# Editing a nanobody against a cyclophilin TM1367-like protein

The target is a cyclophilin TM1367-like domain-containing protein from the TACK group.

Target sequence: MDPSFKLIVDDREVASGVLRRAIAPAAVAELERLRRLTGNVLLRDNAIGIVTRLKIGVSKARAQFRAGEMVVNPADGSLWIFTGDAQLHMPMVPLGNVTQGLEELARTRRGARLTLIVRTE

Starting nanobody, numbered sequentially rather than by an antibody scheme: QVQLVESGGGSVQAGGSLRLSCAASGSTLSNYAMGWFRQAPGKEREGVAALNGNGKPLYYADSVKGRFTVSLDNAKNTVYLQMNSLKPEDTALYYCAALSDLFGIVYRARSYDYWGQGTQVTVSA

A model of the two together, with the target as the first chain:
Amino acid sequence: MDPSFKLIVDDREVASGVLRRAIAPAAVAELERLRRLTGNVLLRDNAIGIVTRLKIGVSKARAQFRAGEMVVNPADGSLWIFTGDAQLHMPMVPLGNVTQGLEELARTRRGARLTLIVRTE
Amino acid sequence: QVQLVESGGGSVQAGGSLRLSCAASGSTLSNYAMGWFRQAPGKEREGVAALNGNGKPLYYADSVKGRFTVSLDNAKNTVYLQMNSLKPEDTALYYCAALSDLFGIVYRARSYDYWGQGTQVTVSA
């Protein structure tokens, strides 16, 4: 039973997607418990993130991602969404992916607030 | 701080081979990606090949797949680019570079922190 999520930028829903429990069960369970995360947006080449301290547990990691994938950085637990394809040199833990609104999400500017809302229905 | 020195460039006829070397000093490569880039006159610098600090290839440009091989000799702290079946369009100044940022994209020059001075490769028809 994979939960869905919504992404809100500055009080406006811009994207939605799914979390994949089978690939990151501990992180998905923690996101379900928290239900809501918000913070100032972090911007990198082809990625948008927020500071979190998610507990990842034992999970498979990889370094190659397509636009739309959601990951956790295992070094600090921060949560990230790729807005373009990426070949990294250190692995990240996949969590799920955006299914709608990726192009609008990719227009997020420095200084914005990003909120993740998890739905368990 | 990582210092990088390329060598092995030169002139070769089309169809020939060259092996470039990139000797690293000042740090071990285990937490870096290593990339080869090239820049022809009047062109932007482009990614050619990259590997991680364990020697696993991560990227080859489409124009070099099947012809170029990137590798690492951990004992010598040296990265190699074996270039086979060279074509005139491979003519360029070739650079070795090192990337430490976890979100750096291995084929993008702006992601790389440290650069060598370059070695010229010239392929004649």

All structures here are computed, and every change in binding is a prediction rather than a measurement.

## D101E

D101E, in the nanobody's CDR3, is predicted to impair binding severely. In the parent sequence, D101 forms a salt bridge with the target's R44, while its backbone hydrogen-bonds to the target's H89. Glutamate keeps the charge but reaches one methylene further, and the complex can no longer be modelled with confidence. Charge alone is evidently insufficient, and the carboxylate's placement probably matters.

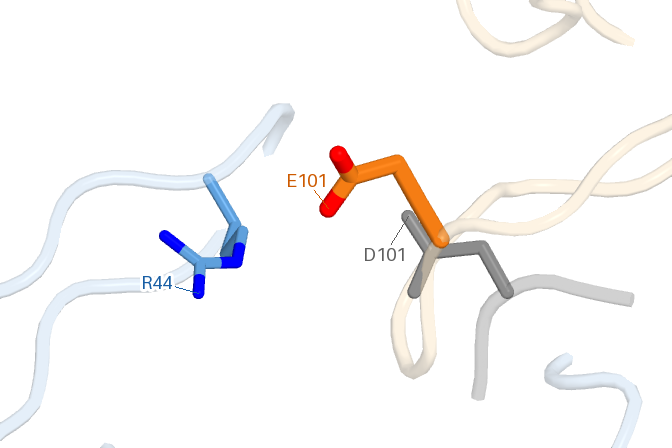
D101E beside the target's R44, with the old side chain gray, the new one orange and target residues blue. Each close-up shows one of several predicted models, with close polar atoms joined by dashes; only those that persist from model to model count as bonds in the text.

## V106N

With V106N, also in CDR3, the design comes out far behind in the prediction. V106 makes a main-chain hydrogen bond with the target's Q87 and packs against its Q87, L88 and H89. No reliable binding mode emerges with asparagine. It could in principle make the same backbone bond, so the likelier loss is valine's nonpolar packing and preference for an extended backbone.

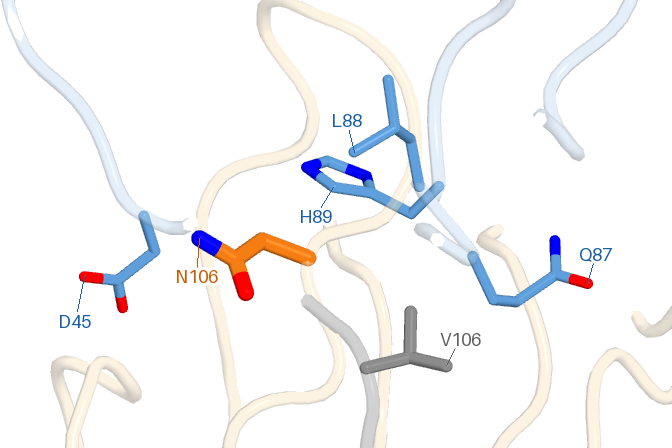
V106N laid onto the parent's pose, with the target's D45, Q87, L88 and H89.

## L58R

The CDR2 edit L58R is expected to hurt binding. Leucine rests against the target's Q87 and H89. Arginine instead touches the target's A63 and hydrogen-bonds to the backbone of its H89, while the nanobody's N52 gains a contact with that histidine. These additions apparently do not make up for the leucine's packing.

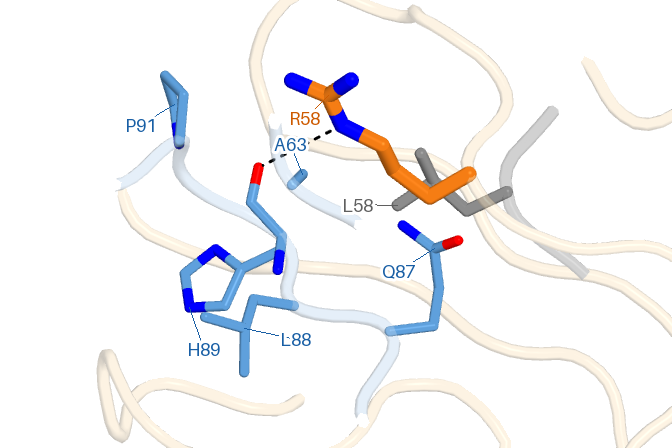
L58R with the target's A63, Q87, L88, H89 and P91.

## I105D

I105D, in CDR3, is predicted to diminish binding sharply. Isoleucine lies against the target's N46, whereas the aspartate design has no dependable placement. The edit removes nonpolar surface and puts a negative charge near the target's D45 and D85, either of which could contribute.

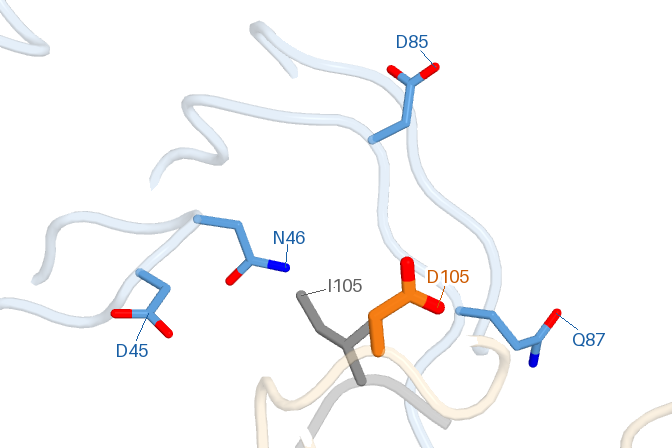
I105D with the target's D45, N46, D85 and Q87.

## R110N

The design carrying R110N is predicted to bind much more weakly. R110, in CDR3, forms a salt bridge with the target's D45, and the shorter, neutral asparagine keeps no consistent contact with the target. That ion pair seems to be an important part of the interface.

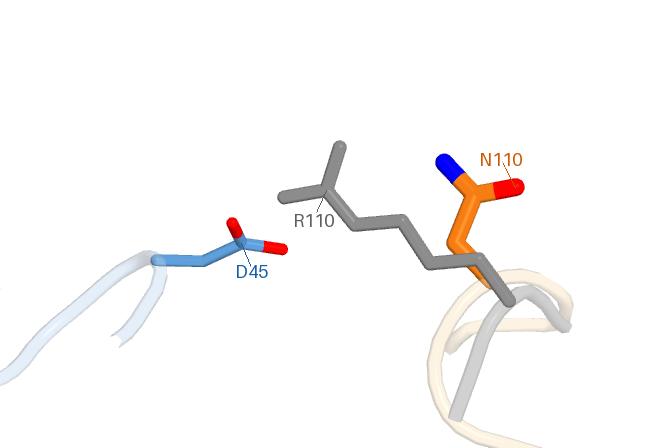
R110N and the target's D45.

## L99T

A large loss of binding is predicted for L99T. This CDR3 leucine packs against the target's H89, and with threonine the binding mode becomes uncertain. A shorter, more polar side chain presumably covers the histidine ring less well.

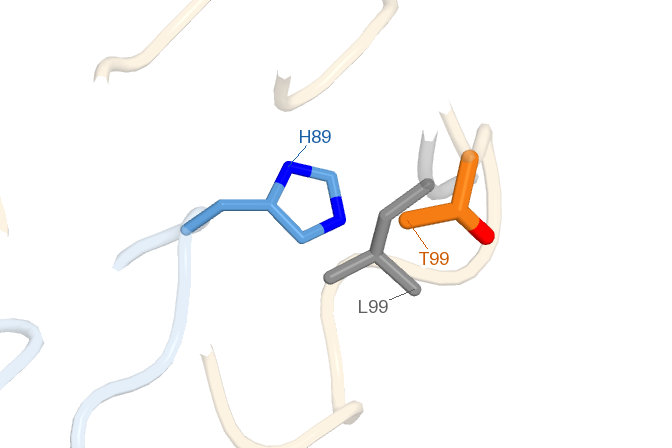
L99T laid onto the parent's pose, next to the target's H89.

## F103V

F103V comes out ahead in the prediction. The CDR3 phenylalanine sits against the target's R44, A47, W80 and M92, a largely nonpolar patch formed mostly by strand residues. Valine gives up A47 and keeps the other three. The contacts alone do not explain the gain, though the rigid ring may be an awkward fit. The parent sequence now carries V103.

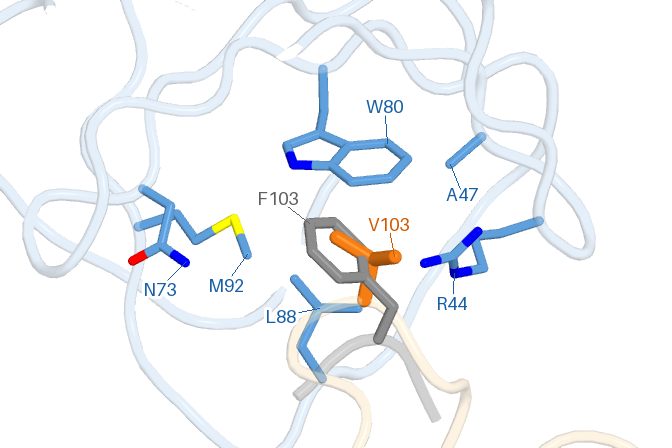
F103V among the target's R44, A47, N73, W80, L88 and M92.

## A33S

Adding A33S, in CDR1, is expected to hurt binding badly. Alanine packs against the target's H89, and the serine design yields no trustworthy complex. Only a hydroxyl is added, which suggests that this spot has little room, or no good partner, for a polar group.

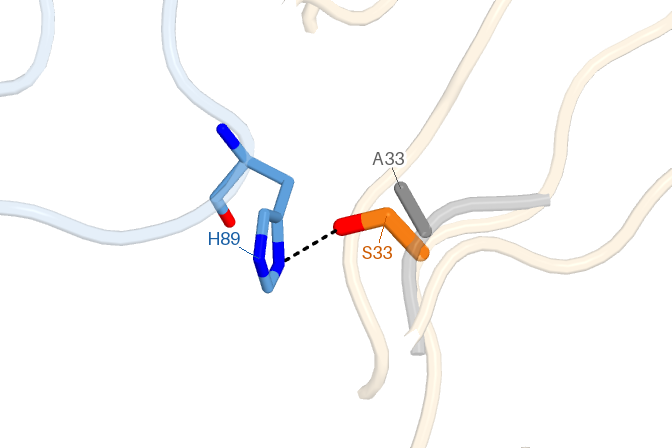
A33S beside the target's H89.

## G104F

G104F falls far behind the parent sequence in the prediction. This CDR3 glycine only grazes the target's Q87 and L88, and phenylalanine leaves the nanobody without a well-defined pose. The ring may crowd the interface, or the loop may need a backbone conformation that glycine adopts more easily.

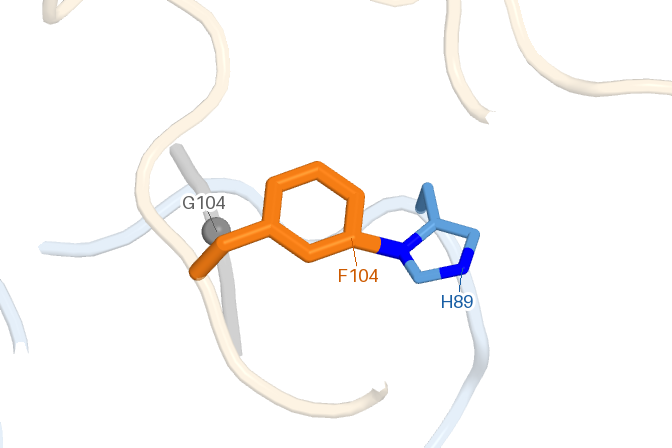
G104F with the target's H89.

## D101Y

D101Y is predicted to weaken binding greatly. In the current parent sequence, D101 both packs against and pairs with the target's R44, and retains its backbone bond to the target's H89. Tyrosine is bulky and uncharged, and no convincing pose results. As with glutamate, the likely problem is the loss of a well-placed carboxylate.

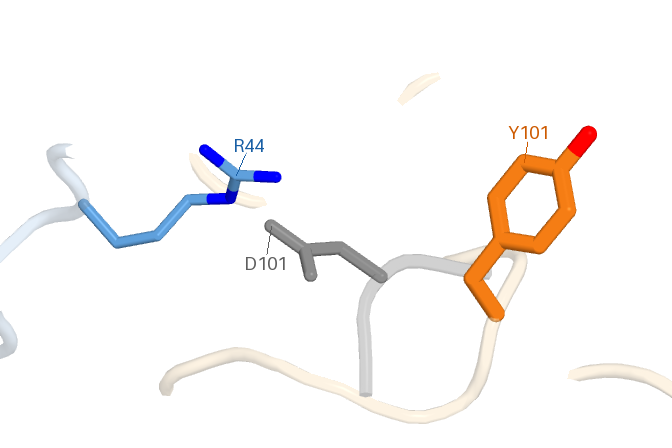
D101Y laid onto the parent's pose, beside the target's R44.

## D101G

The prediction puts D101G far behind as well. Glycine cannot form aspartate's salt bridge with the target's R44, and the modelled complex is again unreliable. Since glycine adds no bulk, crowding alone cannot account for the losses at this position.

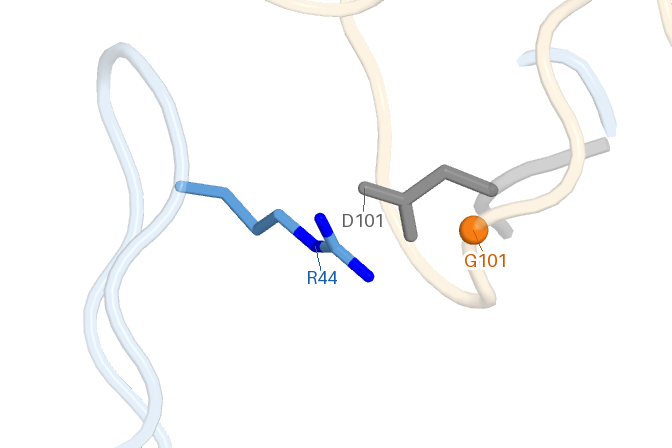
D101G and the target's R44.

## V103D

V103D is expected to impair binding heavily. Valine contacts the target's R44, W80 and M92, while the aspartate design cannot be placed with any certainty. The nearby arginine might seem a partner for an acid, but desolvating a charge against tryptophan and methionine probably costs more than any pairing returns.

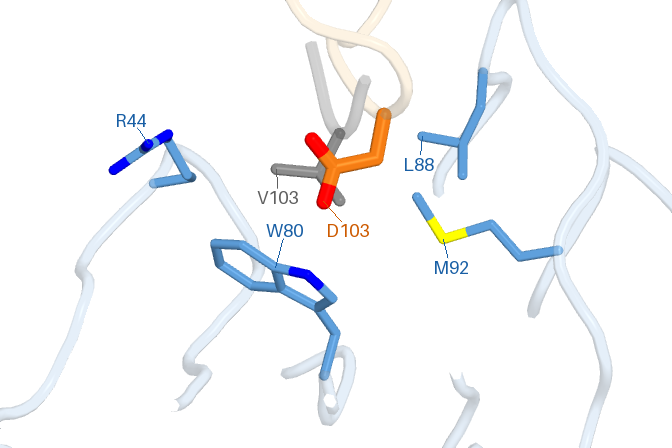
V103D laid onto the parent's pose, with the target's R44, W80, L88 and M92.

## V103L

With V103L, the nanobody is predicted to bind more tightly. Leucine keeps valine's contacts with the target's R44, W80 and M92 and also reaches its F82. Taken together, the variants suggest a site suited to an aliphatic side chain, longer than valine but less bulky than phenylalanine. L103 replaces valine in the parent sequence.

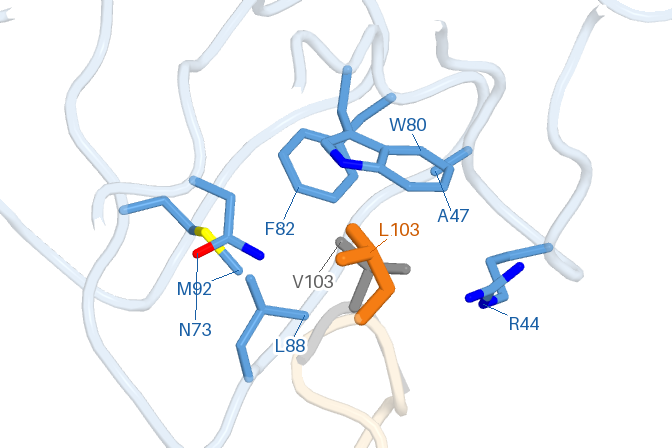
V103L among the target's R44, A47, N73, W80, F82, L88 and M92.

## D101T

D101T is predicted to diminish binding drastically. Threonine is close to aspartate in size, but its neutral hydroxyl cannot reproduce the salt bridge to the target's R44, and no credible binding mode is found. All four substitutions here fit the inference that both aspartate's charge and its length are needed.

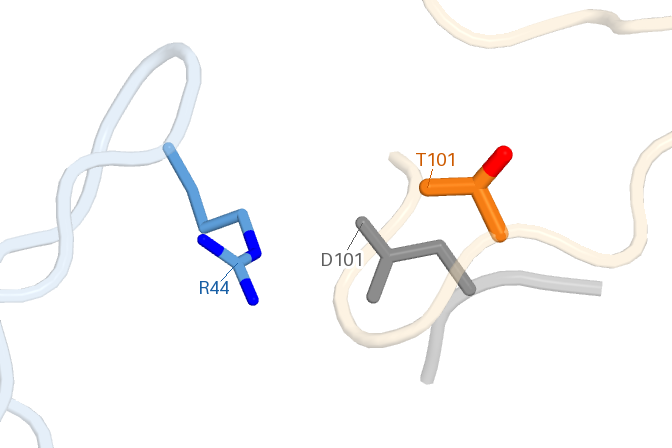
D101T next to the target's R44.

## L102R

L102R, in CDR3, is predicted to boost binding. Leucine packs against the target's M90, and arginine keeps that contact while extending to the target's A75. No salt bridge appears, so the benefit may come from the longer side chain's packing. Elsewhere, the nanobody's A33 gains a backbone hydrogen bond to the target's H89 and its L58 picks up contact with the target's Q87, so a subtle adjustment of the pose may also contribute. R102 is kept.

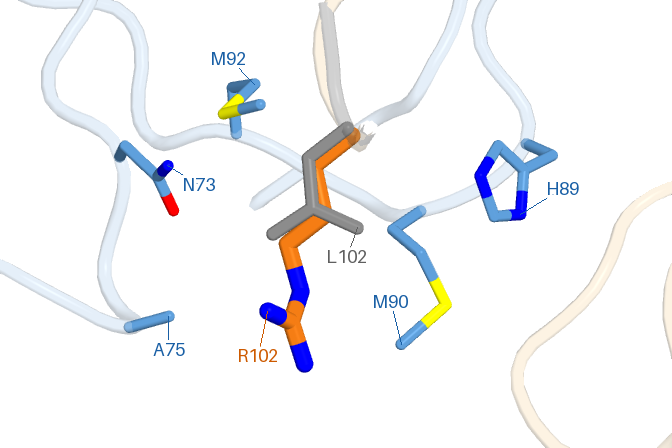
L102R with the target's N73, A75, H89, M90 and M92.

## The resulting nanobody

The best design overall combines L102R with F103L, the latter reached by way of valine. It is predicted to bind far more tightly than the starting nanobody, and its interface is modelled with confidence.

Final sequence: QVQLVESGGGSVQAGGSLRLSCAASGSTLSNYAMGWFRQAPGKEREGVAALNGNGKPLYYADSVKGRFTVSLDNAKNTVYLQMNSLKPEDTALYYCAALSDRLGIVYRARSYDYWGQGTQVTVSA

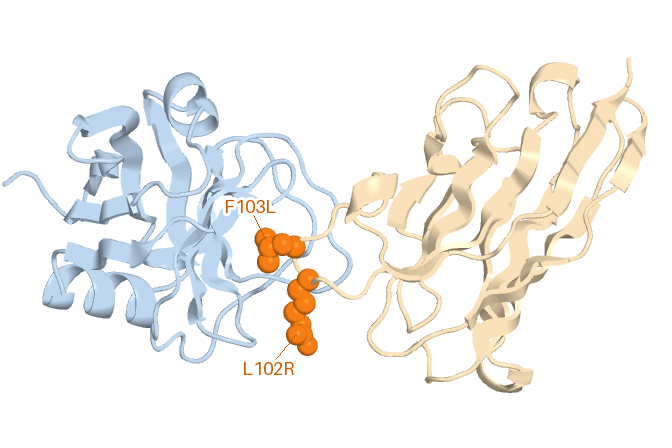
The final complex, with the target pale blue, the nanobody pale orange and the side chains that differ from the start as orange spheres.

## What this target wants from a binder

The predictions favor close, nonpolar packing around the target's Q87–H89 loop segment. The nanobody's A33, L58, L99 and V106 all touch the target's H89, and a more polar replacement at each is predicted to impair binding. Backbone hydrogen bonds complete this grip, from the nanobody's A33, S100 and D101 to the target's H89, and from its V106 to the target's Q87.

They also favor complementary charges at the target's R44 and D45. The former pairs with the nanobody's D101, for which no tested substitute serves. The latter pairs with the nanobody's R110 and, in the final model, its R108, although R108 itself is untested.

The predicted gains come from two adjacent nanobody positions. At 103, leucine is the best of the residues tried against the target's R44, W80, F82 and M92. At 102, arginine does better than leuc, reaching across the target's M90 to A75.

The predictions argue against an acid at nanobody position 103 or 105, a large ring in place of G104, loss of R110's long basic side chain, and even modest-looking edits such as D101E and A33S.